The target was microsomal glutathione S-transferase 1 from a tetrapod, a membrane enzyme that attaches glutathione to reactive compounds. The site was a mostly helical surface of aromatic and aliphatic side chains, interspersed with basic ones.

Target sequence: MADLAQLMENEVLMAFASYTTIVLSKMMFMSTATAFYRLTRKVFANPEDCASFGKGENAKKYLRVDDRVERVRRAHLNDLENIVPFLGIGLLYSLSGPDLSTAVLHFRLFVGARIYHTISYLLPLPQPNRALAFFVGYGVTLSMAYRLLKTRLYL

Starting minibinder, 67 residues: DEIEELKAGIKALESLLKMTEDKYNDPNSSEDDKISYGFAIILVKGSIATLKIELEKAIERKIKAEQ

All structures and binding outcomes described here were computed, not measured. The starting binder met the target mainly through its second helix. Each design was made from, and compared with, the best design up to that point, called the template.

The first design changed L to N at position 16, F to L at position 39 and A to Q at position 40. Binder L16, in the first helix, had rested on target I119. In the second helix, F39 had sat among target F29, A33, F36 and Y37, and A40 against target L123. Computed binding went down, and the binder could not be placed reliably. Making two nonpolar contacts polar while removing a ring probably weakened the packing.

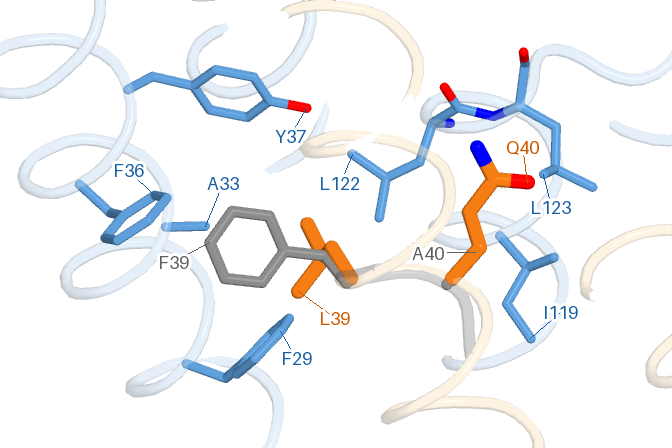
F to L at position 39 and A to Q at position 40, overlaid on the template's pose, with old side chains gray, new ones orange and target residues, including F29, F36 and L123, blue. Each close-up shows one of several predicted models, with close polar atoms joined by dashes; the text goes by what most predictions agree on, which may be fewer bonds.

The next design combined E to D at position 5, D to Y at position 32 and E to Q at position 54. Binder E5 had only grazed target L105, whereas D32 had formed salt bridges with target R41 and R68. Binder E54 had hydrogen-bonded to target Y19 and paired with target R108. The modelled interaction got weaker, with no dependable pose. Losing negative charge opposite arginines at both ends of the site was a plausible cause.

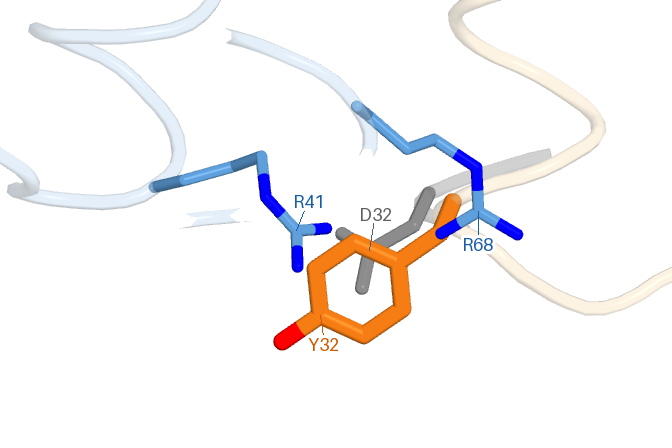
D to Y at position 32, overlaid on the template's pose beside target R41 and R68.

L to D at position 16 was then paired with E to V at position 54, replacing the binder's contact with target I119 and its link to target Y19 and R108. The pair was predicted to diminish binding, and the binder's placement became uncertain. Aspartate likely suited a nonpolar neighbor poorly, while valine could supply neither a side-chain hydrogen bond nor a salt bridge.

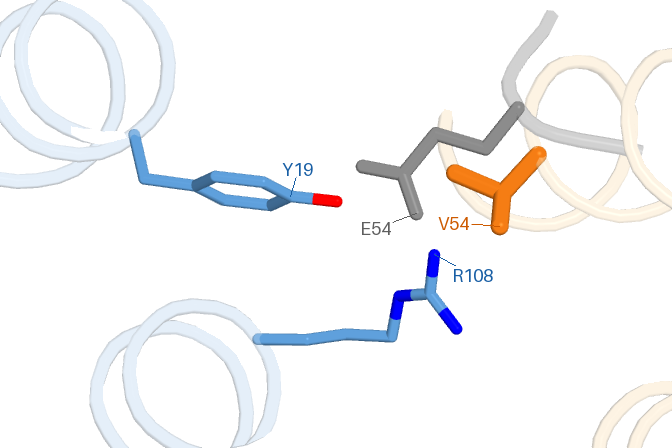
E to V at position 54, with target Y19 and R108.

A single mutation followed, S to D at position 36, early in the second helix. The serine had hydrogen-bonded to target Y37. Computed binding went up, and this design became the template. The aspartate kept a hydrogen bond to that tyrosine and added a salt bridge to target R68, which probably explained the gain. Elsewhere, binder A40 picked up target L122, and binder L43 lost touch with target K26.

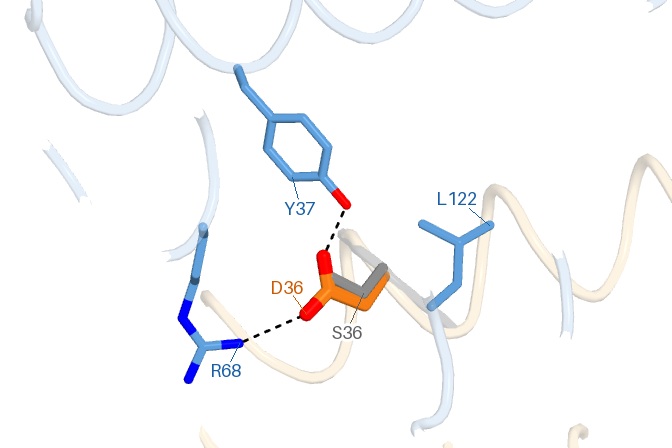
S to D at position 36, with target Y37, R68 and L122.

Next came D to E at position 32, G to K at position 38 and F to I at position 39. Binder D32 had paired with target R41 and leaned on R68, G38 had made no lasting contact, and F39 had occupied the target's aromatic patch around F36. The modelled interaction got much weaker, and no trustworthy pose emerged. Branched isoleucine may have been a poor substitute for a flat ring, though the longer acid or added positive charge could also have contributed.

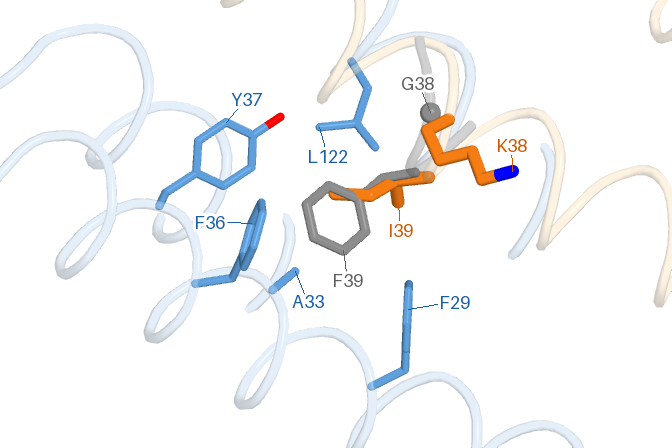
F to I at position 39 and G to K at position 38, near target F29, A33, F36 and Y37.

L to F at position 43 was made alone. The leucine, midway along the second helix, had lain against target F29, T118 and I119. The mutation was computed to be strongly unfavorable. With the binder's position unresolved, no contacts were available to explain why the larger side chain fared poorly in this sequence.

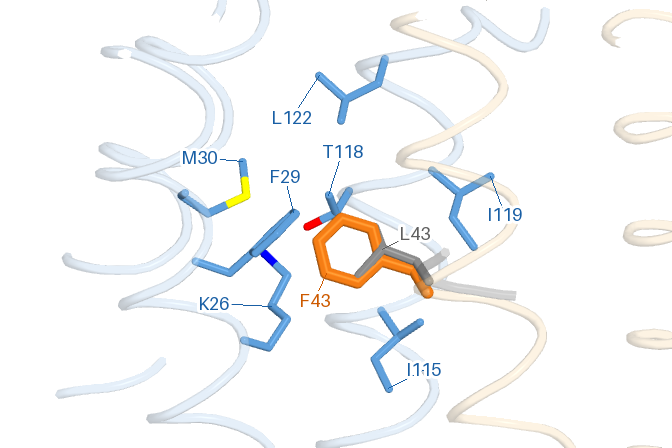
L to F at position 43, among target K26, F29, M30, I115, T118, I119 and L122.

Another design carried M to G at position 19, D to G at position 33 and A to E at position 40. Binder M19 had brushed target L123 and L125, D33 had paired with target R68, and A40 had nestled against target L122 and L123. Computed binding went down sharply, leaving no credible arrangement of the complex. The glycines may have loosened the helices, one also removed a salt-bridging acid, and glutamate would have brought charge against leucines.

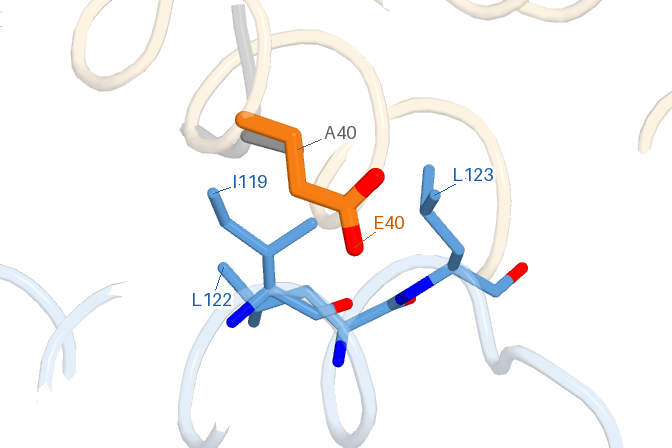
A to E at position 40, overlaid on the template's pose near target I119, L122 and L123.

L to F at position 43 was next combined with T to I at position 50. Binder L43 had contacted target F29, T118 and I119, while T50, two turns along, had scarcely reached target I22. The pair was predicted to boost binding, and both mutations entered the template. Binder F43 kept the leucine's partners and added target K26, I115 and L122. Binder I50 settled against target I22, and E54 lay more closely along target R108. Since the phenylalanine alone had been unfavorable, the isoleucine made the difference, perhaps by providing a nonpolar foothold that helped seat the ring. It was not tested by itself.

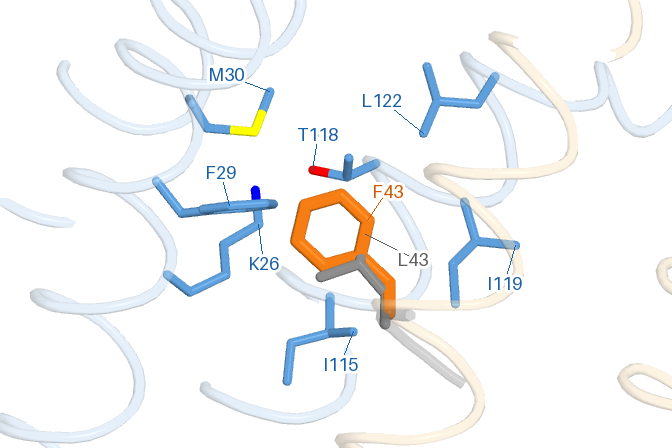
L to F at position 43, with surrounding target residues including K26, F29, I115 and L122.

The following design changed D to Q at position 36, F to Q at position 43 and E to K at position 54. Binder D36 had linked target Y37 and R68, F43 had covered the nonpolar center of the site, and E54 had engaged target Y19 and R108. The modelled interaction became far weaker, without a well-defined pose. Lost salt bridges, a polar group in the center and a lysine facing arginine were all likely liabilities.

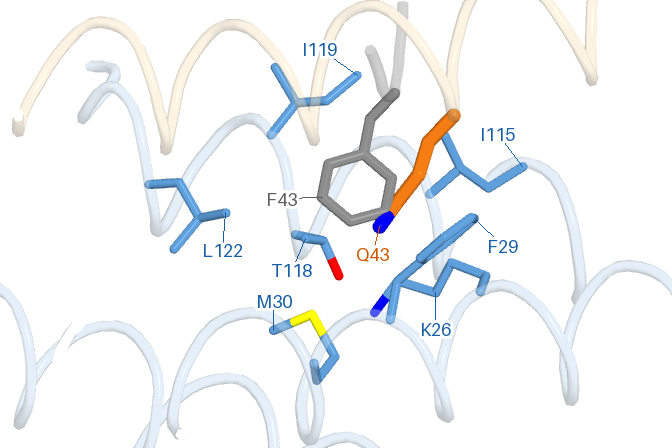
F to Q at position 43, facing target F29, I115, T118, I119 and L122.

F to Y at position 39, F to L at position 43 and E to Q at position 54 were made together. The binder's two rings had shared target F29, with F39 also reaching target A33, F36 and Y37, while E54 had held target Y19 and R108. The set was predicted to diminish binding greatly, and its contacts could not be assigned. A hydroxyl in a nonpolar patch, a smaller central side chain and a neutralized acid could each have mattered.

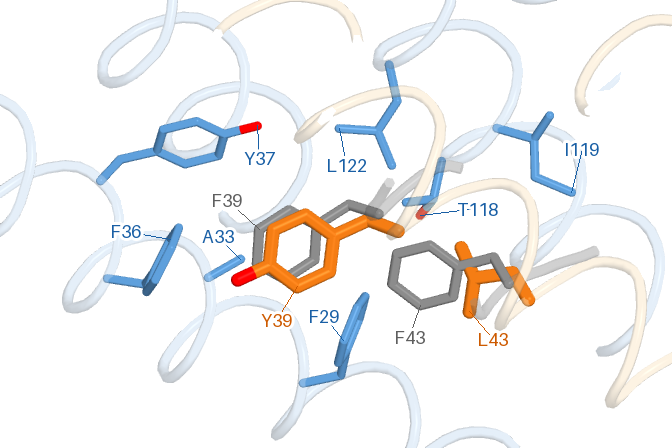
F to L at position 43 and F to Y at position 39, near target F29, F36, Y37 and I119.

Then came K to R at position 7, M to Y at position 19 and L to T at position 51. Binder K7 and L51 had lacked any consistent contact with the target, and M19 had only skimmed target L123. Computed binding went up substantially, and all three mutations were carried forward. Binder R7 and T51 still had no regular partner, and the new tyrosine only skimmed L123 as well, although binder F43 now reached target M30. These contacts did not explain so large a gain. An indirect effect on how the binder's helices sat was possible.

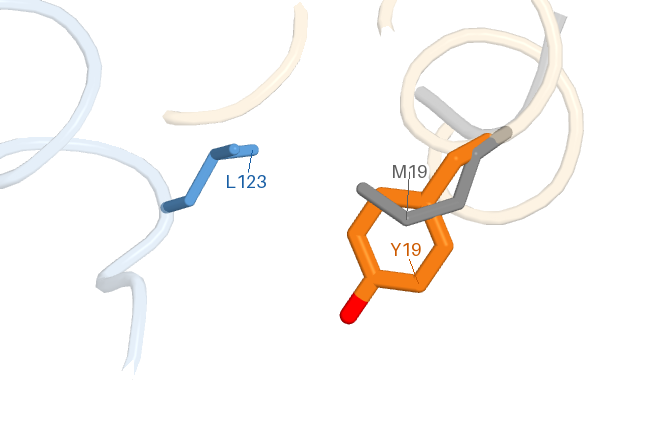
M to Y at position 19 of the binder, beside target L123.

I to T at position 35 was paired with F to L at position 43. Binder I35 had rested on target F36 and Y37, and F43 had spanned the center from target K26 to L122. The modelled interaction got weaker. Threonine kept the isoleucine's partners, but leucine retained only target F29, T118 and I119. Binder A40 gained target L122, while D36 lost its packing against target Y37. Reduced coverage of the center seemed the likeliest cause, though the more polar threonine may have added to it.

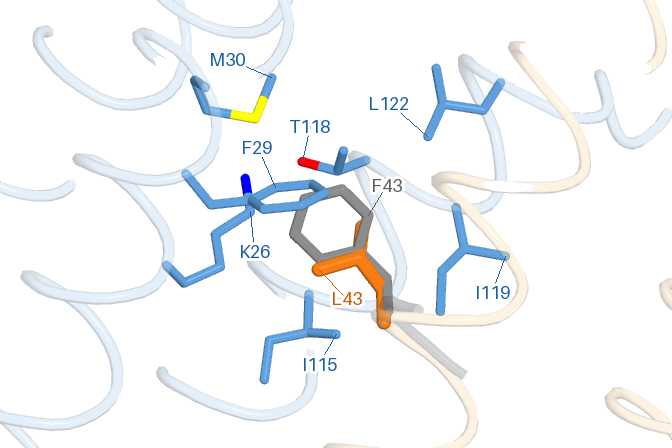
F to L at position 43, among target K26, F29, M30, I115, T118, I119 and L122.

D to E at position 36 was tested alone. The aspartate had lain against target Y37, hydrogen-bonded to it and formed a salt bridge with target R68. The mutation was computed to be highly unfavorable, and the binder had no settled placement. Because the charge was unchanged, the result suggested that length mattered, with an extra methylene probably carrying the carboxylate out of register with its partners.

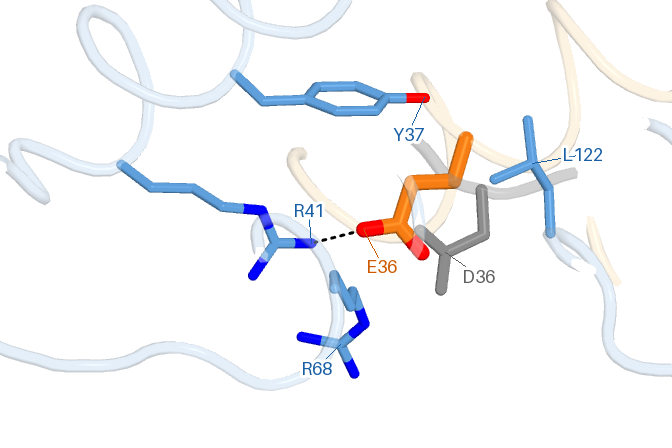
D to E at position 36, with target Y37, R41 and R68.

The next design joined A to I at position 40 with E to D at position 54. Binder A40 had touched target L123, and E54 had reached target Y19 and R108. Computed binding went down steeply, and no reliable complex was obtained. Isoleucine may have been too bulky for the alanine's space, and aspartate too short to do the glutamate's job.

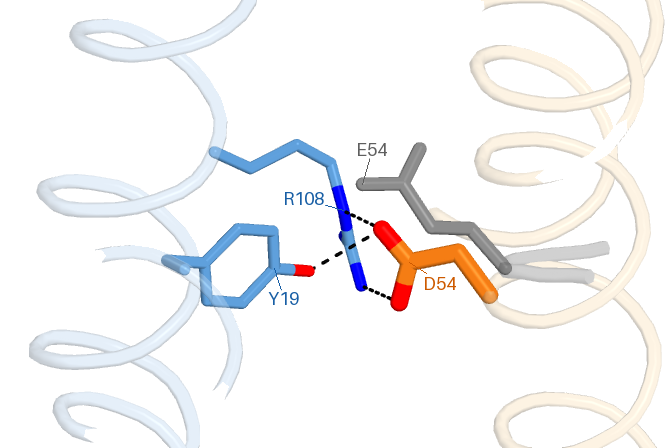
E to D at position 54, with target Y19 and R108.

L to H at position 6 was made with A to L at position 40. Binder L6 had lain along target R108, and A40 against target L123. The modelled interaction got much weaker, and the binding geometry was unclear. Crowding at position 40 would fit every larger residue tried there, though none was tried alone. Histidine may also have packed less well against the arginine's aliphatic stem.

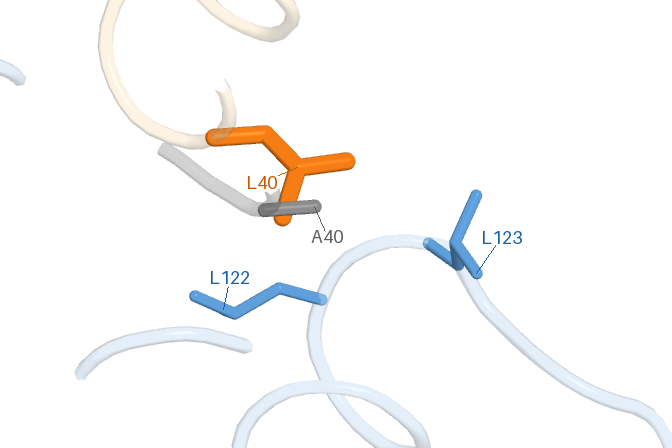
A to L at position 40, beside target L122 and L123.

Another design changed E to K at position 2, F to L at position 43 and E to D at position 54. Binder E2 and E54 had both paired with target R108, E54 had also bonded to target Y19, and F43 had filled the center. The combination was predicted to diminish binding severely. Binder K2 put positive charge beside target R108, while D54 lost that arginine and only grazed target Y19. The leucine again reached just target F29, T118 and I119. Binder L6, L16 and D36 lost packing against target R108, Y116 and Y37, respectively, although A40 gained target L122. Repulsion and shorter reach probably loosened one end of the interface as the center thinned.

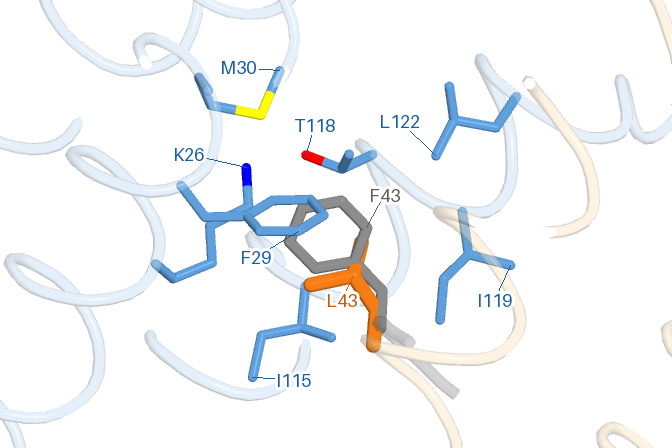
F to L at position 43, with target residues including F29, M30, T118 and I119.

E to Y at position 2, D to G at position 33 and D to S at position 36 came next. Binder E2 had paired with target R108 and both aspartates with target R68, with D36 also bonding to target Y37. Computed binding went down by a wide margin, and the binder could not be positioned with any certainty. Stripping acids from opposite both arginines was the probable reason.

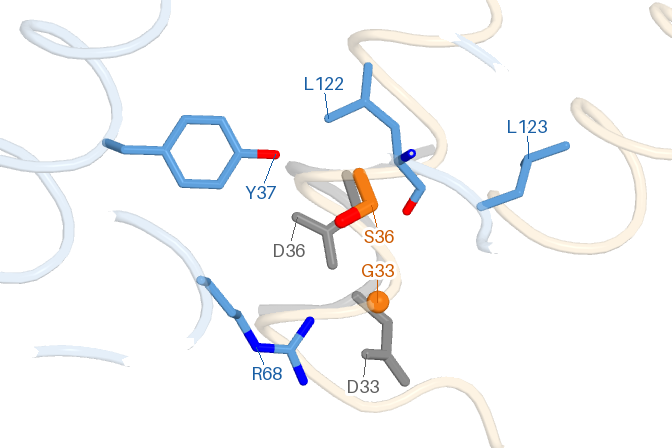
D to S at position 36 and D to G at position 33, overlaid on the template's pose near target Y37 and R68.

F to R at position 39 was combined with E to G at position 54. Binder F39 had sat among target F29, A33, F36 and Y37, and E54 against target Y19 and R108. The pair was computed to be very unfavorable and gave no convincing pose. Arginine likely suited the aromatic patch less well than a neutral ring, and glycine left no side chain for the glutamate's partners.

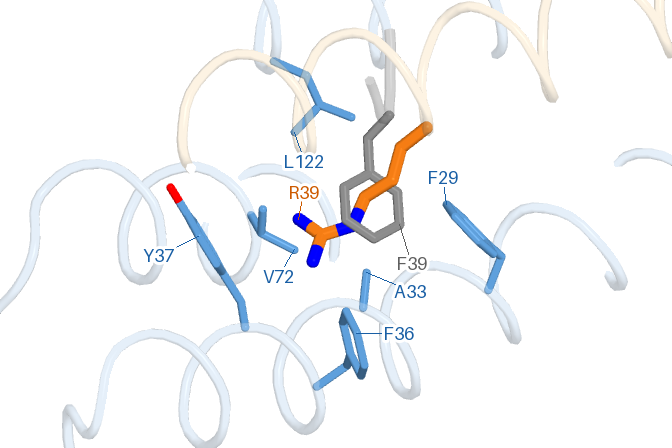
F to R at position 39, facing target F29, A33, F36 and Y37.

The best design overall was the eleventh: DEIEELRAGIKALESLLKYTEDKYNDPNSSEDDKIDYGFAIIFVKGSIAITKIELEKAIERKIKAEQ

It carried K to R at position 7, M to Y at position 19, S to D at position 36, L to F at position 43, T to I at position 50 and L to T at position 51. Its predicted binding was far stronger than that of the starting design, and its interface was modelled with confidence.

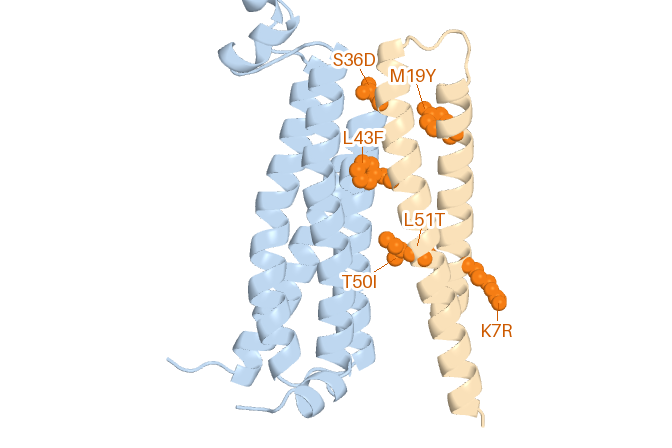
The whole final complex, with the target pale blue, the binder pale orange and the side chains that differ from the start as orange spheres.

Taken together, the predictions favored a helix with a nonpolar middle and acids at both ends. In the middle, they favored binder F39 on the target's aromatic patch, a small A40 against target L123, and F43 across the center, provided I50 accompanied it. At one end, binder D32, D33 and D36 met target R41 and R68, and single mutations showed a preference for aspartate over both serine and glutamate at position 36. At the other, binder E2, L6 and E54 gathered around target R108, with E54 long enough to hydrogen-bond to target Y19 as well. Binder R7, Y19 and T51 were favored as a group, for reasons the contacts left open. The predictions argued against removing or reversing the interface's negative charges, shortening E54, enlarging A40, replacing F39 or putting polar groups in the nonpolar middle, although most of that evidence came from mutations made in combination.